# Edits to a minibinder against a bacterial NusG-like protein

The target was a bacterial NusG-like N-terminal domain-containing protein.

Target sequence: MKKKWLIASYKSNEVKRLERNLLNQNFDYYLPKITTKKINSKSKEEILFPGYIFVNTCLENYTTLKYTMGIKNIIKFGDNISCMSNDEIESMQVAEKTSKINPVAPQIQVGQDAIISKGSLKGSMVKICSLPSKERAGILLTFLGSMRRVSIPINHLTF

Starting binder sequence: MSKEEELKIIREALKEAIEIKEEVQKEYDEELRKKGKLSLPTFLQYLSIFSSINLLIEELEEALQ

Here is the predicted structure of the unmutated complex.
Amino acid sequence: MKKKWLIASYKSNEVKRLERNLLNQNFDYYLPKITTKKINSKSKEEILFPGYIFVNTCLENYTTLKYTMGIKNIIKFGDNISCMSNDEIESMQVAEKTSKINPVAPQIQVGQDAIISKGSLKGSMVKICSLPSKERAGILLTFLGSMRRVSIPINHLTF
Amino acid sequence: MSKEEELKIIREALKEAIEIKEEVQKEYDEELRKKGKLSLPTFLQYLSIFSSINLLIEELEEALQ
Repeated sequence: MKKKWLIASYKSNEVKRLERNLLNQNFDYYLPKITTKKINSKSKEEILFPGYIFVNTCLENYTTLKYTMGIKNIIKFGDNISCMSNDEIESMQVAEKTSKINPVAPQIQVGQDAIISKGSLKGSMVKICSLPSKERAGILLTFLGSMRRVSIPINHLTF
Repeated sequence: MSKEEELKIIREALKEAIEIKEEVQKEYDEELRKKGKLSLPTFLQYLSIFSSINLLIEELEEALQ
């Protein structure tokens, strides 16, 4: 049977348990990571897309994967399961090894300050931290004493 | 700040995060419908966005428990 690359979601703080469960069920998976080197410390490895994992399996195993402990959902578009080609996964793997994968800005820089203009966080001052698209900006938001990187529509921000 | 005030702020932030996720989901679905398939860079950009929003939602949900 022909294997396909599926995209599954999981609860982000349970990734180690999920990896164990996938291995116990003989699923091949890819969990892309980015390595950052900090001054005065050794390399730090971070999951590139926390909460998403790529699994190479036959569609006949879909139900088994979907109900593996730790899996929240299998990503779909309409009635179809979203599948990545082997070439697309290989491209990500090459980019990961050469440190060229960057679906968002490559590093946090001091950026333009902005104010959230809509919703319950209206009036909050935030800092633009990633490469803006025409419609979205990555921001650093302080919430409950911790800083979070969030994507927000640009029309929700005032500069 | 009282616990009740903190919980109110957390609930409002959670509602806003869910609304943002729904807006991004609609944009993603419409772009897929119109184009049939996204380029890999564009798809990864959406995946990064969903990953960030989902992390925030998870933290807010845990704060309510």

All structures and binding outcomes were computational predictions, and none was measured.

## 1. E16A/I49Y

E16A/I49Y was predicted to be neutral relative to the starting design and was not kept. Neither original side chain contacted the target consistently, nor did A16, but Y49 reached target V110. The binder shifted, bringing its I20 against target R149 and breaking the hydrogen bond from its E62 to target N13, so gains and losses may have cancelled.

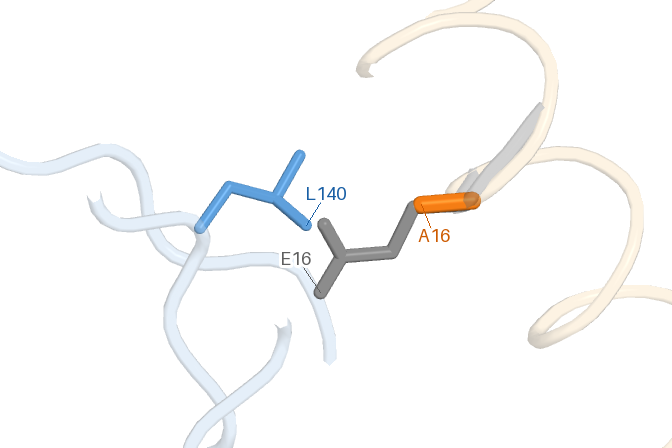
E16A near target L140, with the old binder laid onto the new pose (old side chain gray, new orange, target residues blue). In every panel, a dashed line is a polar contact in that particular model; only those that persist from model to model count as bonds in the text.

## 2. N54D/L55M

N54D/L55M was predicted to strengthen binding, and this mutant became the best design so far. Both helix 2 positions kept their partners: D54 hydrogen-bonded to target Y52, and M55 lay against target P50. Binder E58 lost contact with target K11. The contacts did not explain the gain, although a carboxylate may accept the tyrosine's hydrogen bond better, or flexible methionine may fit the proline more closely.

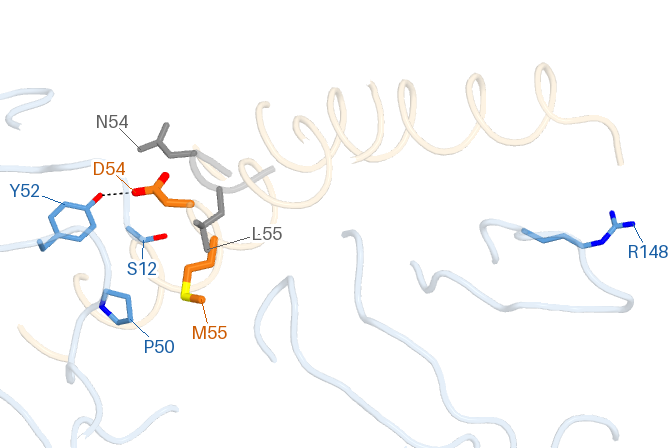
N54D/L55M with target S12, P50, Y52 and R148.

## 3. S52A/D54E

The S52A/D54E mutant was expected to be a weaker binder than the best design so far. Alanine lacked the hydroxyl of S52, and the hydrogen bond to target Q109 disappeared. The longer E54 only grazed target Y52 and K72, giving up the bond to Y52, and the pose shifted. Either lost bond could have contributed.

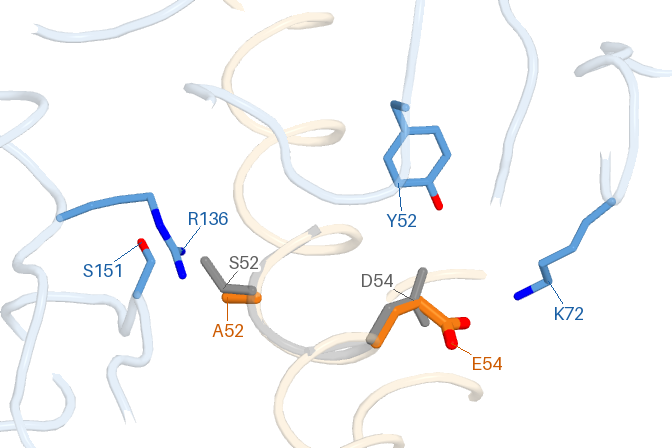
S52A/D54E with target Y52, K72, R136 and S151, the old binder overlaid on the new pose.

## 4. L40I/Q45R

L40I/Q45R was predicted to weaken binding greatly. Early in helix 2, L40 had rested on target M92, whereas I40 met the charged target E88 in an altered pose. R45 lost the marginal contact of Q45 with target V104. Separating a well-matched hydrophobic pair was a plausible cause, but the added positive charge could not be excluded.

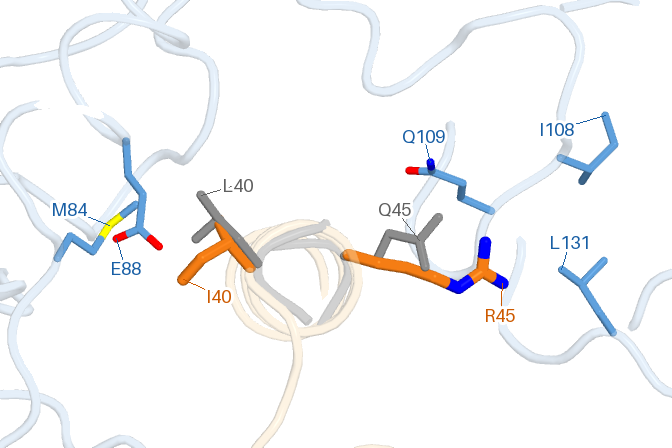
L40I/Q45R with target M84, E88, I108 and Q109, the old binder overlaid on the new pose.

## 5. F43Q/L44Y

F43Q/L44Y was predicted to be strongly deleterious. Binder F43 had spanned target I7 and M84, while the polar Q43 retained only M84. Y44 kept the leucine's contacts with target F49 and M92 and added I101, but the binder moved. This hydrophobic surface probably suited the amide, the bulkier phenol or both poorly, despite new contacts with target S82 and V110.

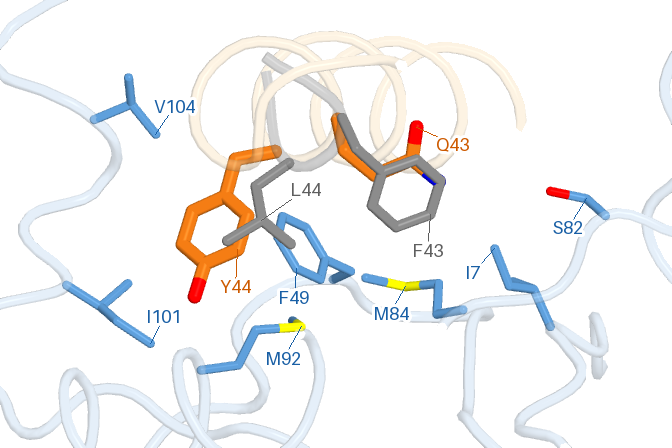
F43Q/L44Y with target I7, F49, M84, M92 and I101.

## 6. A17V/I53L

Predicted binding was essentially unchanged by A17V/I53L, and the edits were not carried forward. Neither original residue had a stable target partner. In the shifted pose, V17 brushed target L140 and L53 settled against target V110. These small hydrophobic additions apparently brought no net benefit.

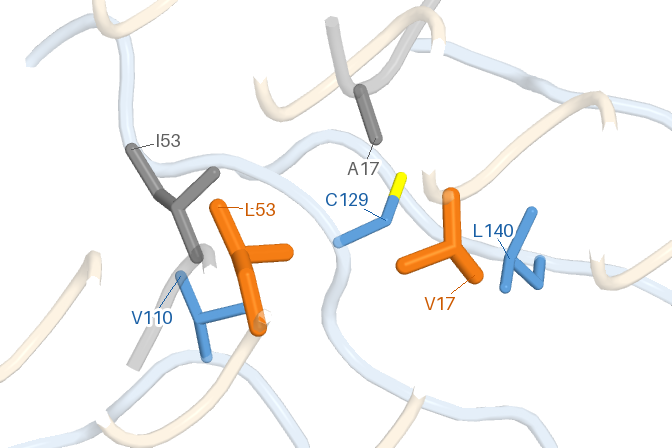
A17V/I53L with target V110, C129 and L140.

## 7. I9L/L32A

I9L/L32A was predicted to be neutral and was set aside. In helix 1, L9 lost the faint contacts of I9 with target L140 and M147, and shortening L32 removed its contact with target F77. Binder Y28 moved onto F77 as the pose changed, which may have compensated.

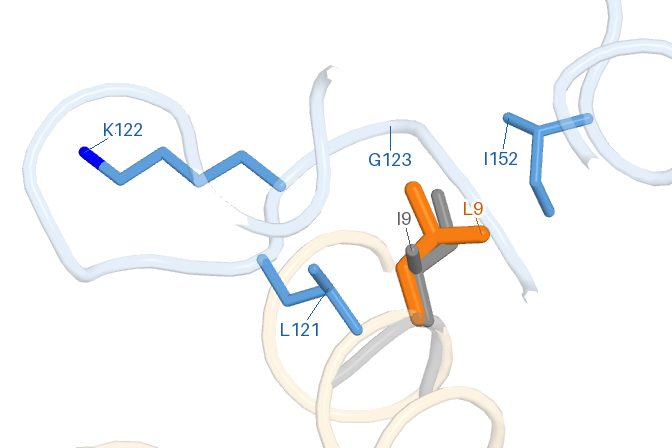
I9L with target L121, K122, G123 and I152, the old binder overlaid on the new pose.

## 8. M1R/Y28K

M1R/Y28K was predicted to weaken binding. The N-terminal M1 had lain against target S146, but R1 found no lasting partner. K28 engaged target F77 more fully than Y28 had. The binder also shifted, so that its F43 gained F77, its D29 left F77 and its L40 left target M92. These losses may have outweighed the gains, but neither edit could be singled out.

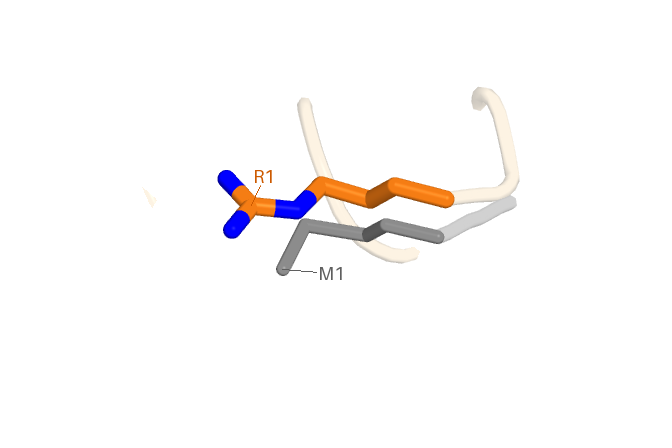
M1R, with the old binder overlaid on the new pose and no target residue near enough to draw.

## 9. S48V/F50N

The S48V/F50N mutant was expected to be a far weaker binder. In the middle of helix 2, S48 had fitted against target F49 and P103, and F50 against target Y52. The mutant could not be placed reliably, so its contacts were unknown. Branched valine may have crowded a site suited to serine, and asparagine would offer little of the nonpolar surface of phenylalanine.

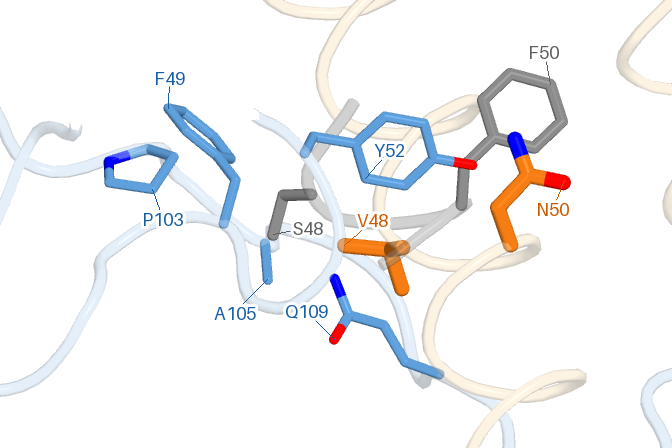
S48V/F50N laid onto the earlier design's pose, with target F49, Y52, P103 and Q109.

## 10. L47Y/E58Y

A large loss of binding was predicted for L47Y/E58Y. Binder L47 had nestled among target F49, Y52 and F54, while E58 had hydrogen-bonded to the side chain and backbone of target S12. No dependable model of the new complex emerged. Tyrosine was possibly too large for the aromatic pocket, and it was unlikely to reproduce the carboxylate's bonding at the S12 loop.

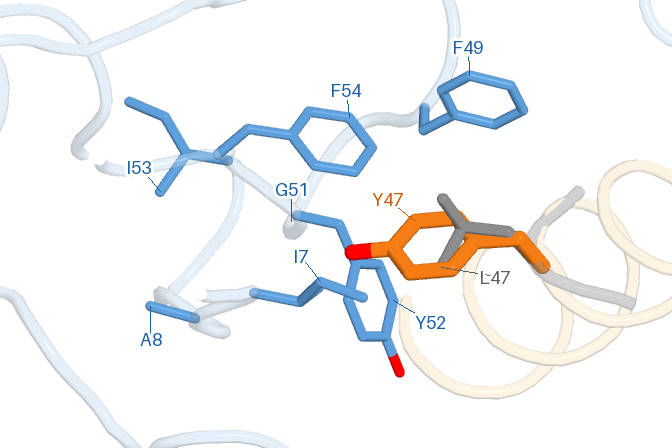
L47Y laid onto the earlier design's pose, with target I7, F49, Y52 and F54.

## 11. Y28L/D29N

Y28L/D29N was predicted to be beneficial, and these edits joined N54D/L55M in the best design so far. Y28 had only skimmed target F77 and S82, whereas L28 sat against the F77 ring. Position 29 exchanged contact with F77 for a hydrogen bond to the backbone of target G78, perhaps because an amide, unlike a carboxylate, can donate one. Binder F43 and F50 also closed onto F77, and binder I9 reached target R149. Better enclosure of F77 and the new bond probably helped, although the edits were not tested separately.

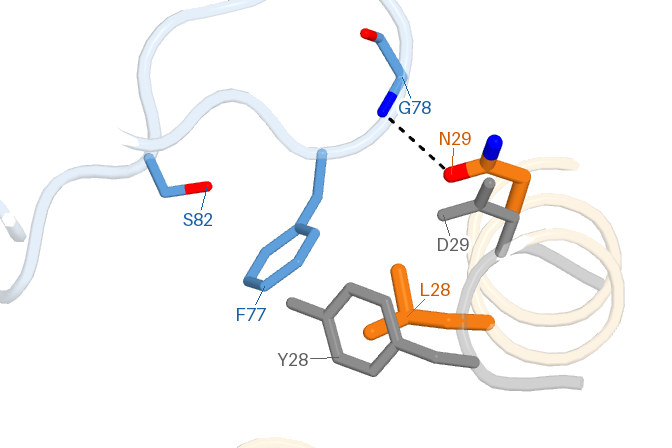
Y28L/D29N with target F77, G78 and S82.

## 12. I9R/E58W

Compared with the updated design, I9R/E58W was predicted to weaken binding. I9 had contacted target M147 and R149, but R9 held neither, possibly through repulsion by R149. W58 leaned on target N13 in place of the hydrogen bonds to S12. The pose moved, detaching binder M1 from target S146 and R148 and breaking the salt bridge between binder E16 and target R149.

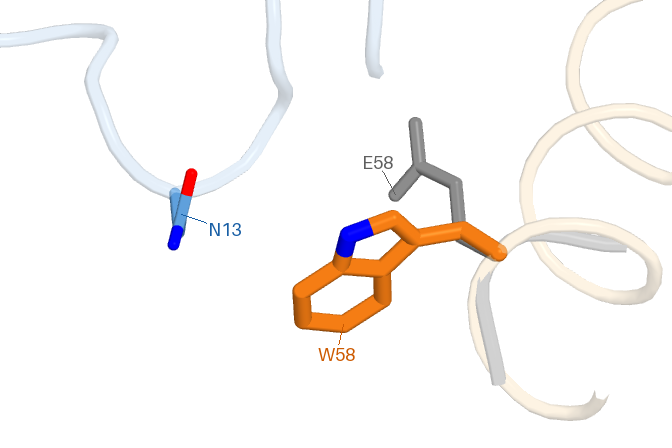
E58W with target N13, the old binder overlaid on the new pose.

## 13. L47F/M55Q

L47F/M55Q was predicted to be highly deleterious. F47 kept target F49 and Y52 but exchanged F54 for I7 and F77. Q55 barely reached target S12 and P50, whereas M55 had rested on P50. The larger ring may have displaced the binder, whose M1 and I9 lost contacts, and the polar amide may have been a poor partner for proline.

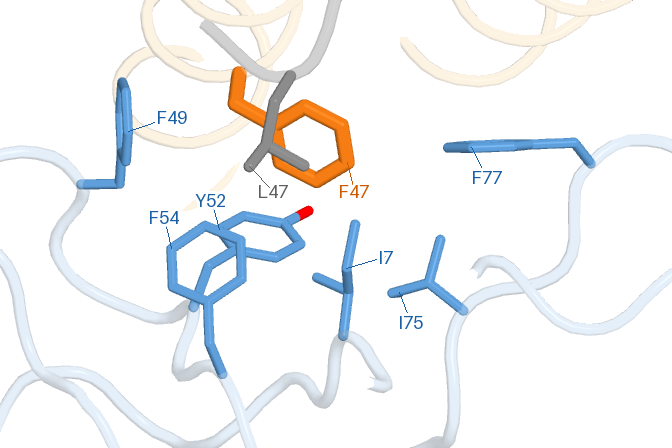
L47F with target I7, F49, Y52, F54 and F77.

## 14. I9S/L28D

The I9S/L28D mutant was expected to bind much more weakly. S9 gave up target M147 and R149 for a slight touch on F143, and D28 no longer engaged target F77. The shifted binder also lost its M1 contacts and E16 salt bridge. Both edits replaced aliphatic groups with shorter polar ones, which probably loosened helix 1 from the target.

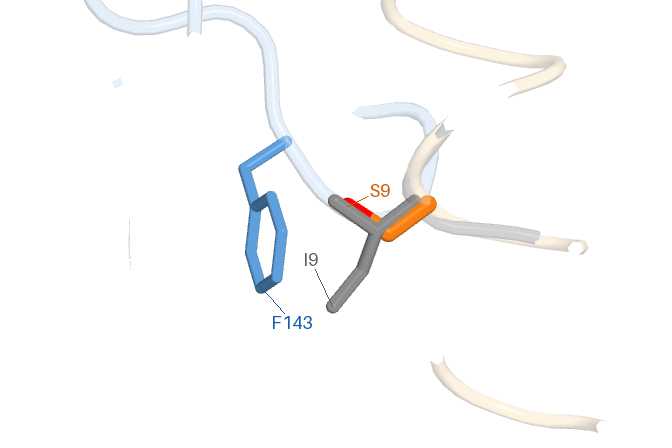
I9S with target F143, the old binder overlaid on the new pose.

## 15. L44Y/I53F

Weaker binding was predicted for L44Y/I53F. Y44 retained target F49 and M92 but traded V104 for I101, and F53 lost the contact that I53 had by then formed with target V110. Binder M1 and I9 lost contacts as the pose changed. Both mutants containing L44Y shifted and fared worse, suggesting excess bulk at position 44, although the edit was never made alone.

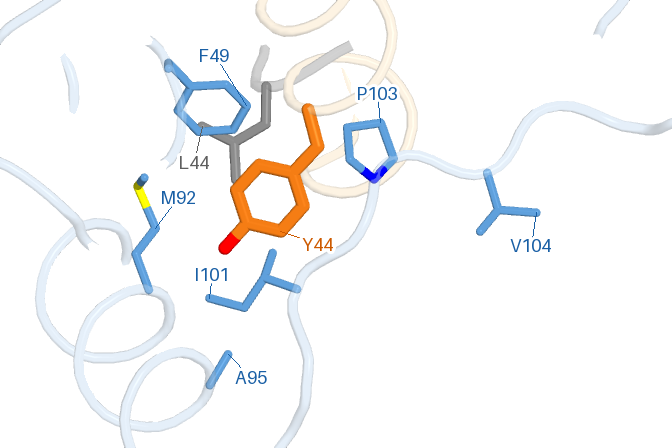
L44Y with target F49, M92, I101 and V104.

## 16. E6D/I49M

E6D/I49M was predicted to leave binding about the same and was not retained. E6 had been at the fringe of target G145, S146 and M147, while the shorter D6 contacted S146 and M147 and hydrogen-bonded to the M147 backbone. M49, like I49, only grazed target Q109. Binder I10 gained M147 and binder K37 formed a salt bridge with target E88, whereas binder M1 lost target R148. The contacts did not explain the lack of benefit.

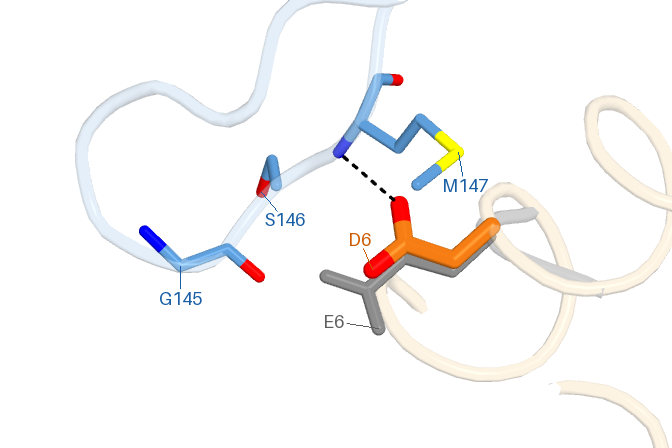
E6D with target G145, S146 and M147.

## 17. E58R/E59N

E58R/E59N was predicted to be deleterious. R58 approached target S12 and N13 only loosely, without the hydrogen bonds of E58, and N59 lost the salt bridge from E59 to target K127. The binder shifted and its M1 and I9 lost contacts. Acidic side chains apparently suited this end of helix 2, which faced hydrogen-bond donors and a lysine.

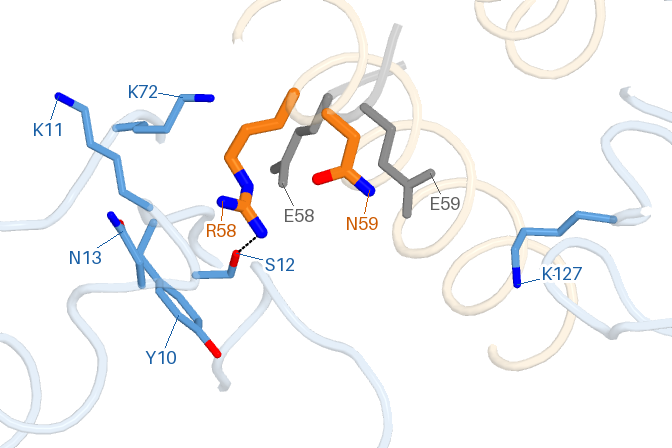
E58R/E59N with target K11, S12, N13 and K127.

## 18. E16L/F43Y

The E16L/F43Y mutant was expected to be a weaker binder. L16 replaced the salt bridge to target R149 with a nonpolar contact to target L140. Y43 kept target I7, F77 and M84 and added a hydrogen bond to S82, but the pose changed and binder M1 and I9 lost contacts. E16A had been tolerated in mutant 1, before the bridge existed, so any cost at position 16 probably depended on that bridge. The new hydroxyl might also have moved the binder.

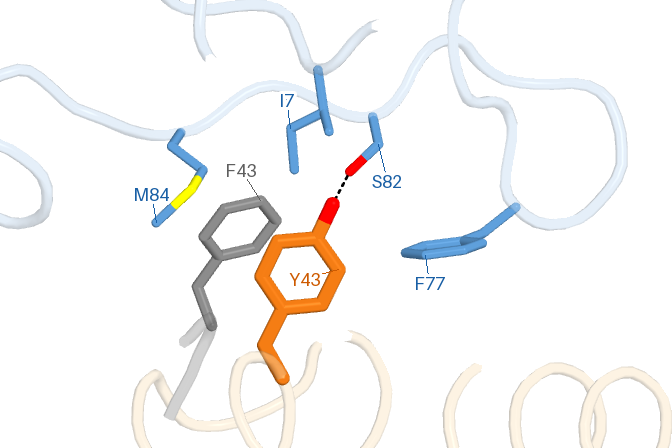
F43Y with target I7, F77, S82 and M84.

## Final design and target preferences

The best design overall was mutant 11, carrying Y28L/D29N/N54D/L55M. It was predicted to bind far more strongly than the starting design, and its interface was modelled with confidence.

Final binder sequence: MSKEEELKIIREALKEAIEIKEEVQKELNEELRKKGKLSLPTFLQYLSIFSSIDMLIEELEEALQ

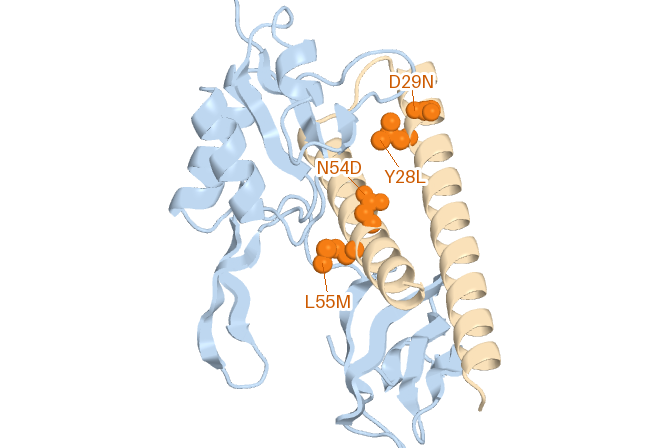
The final complex, with the target pale blue, the binder pale orange and side chains that differ from the start as orange spheres.

Because edits came in pairs, preferences at single positions remained inferences. The predictions favored a hydrophobic face on binder helix 2: L47 among target F49, Y52 and F54; F43 against target I7, F77 and M84; L40 and L44 on target M92; F50 on target Y52 and F77; and M55 on target P50. On helix 1, they favored aliphatic side chains at position 28, against target F77, and at position 9, near target M147.

Around this core, they favored closely matched polar groups: N29 for the target G78 backbone, small serines at 48 and 52 near target Q109, and the short D54 for target Y52. Glutamates at binder positions 16, 58 and 59 suited target R149, S12 and K127, respectively.

The predictions disfavored mutants with aromatic rings replacing binder L44 or L47, more polar side chains at 9, 43 or 50, a charge at 28, or the loss of E58. Extra peripheral contacts from binder positions 6, 17 and 49 brought no evident gain. Overall, they favored snug hydrophobic packing with hydrogen bonds and salt bridges preserved, rather than added bulk.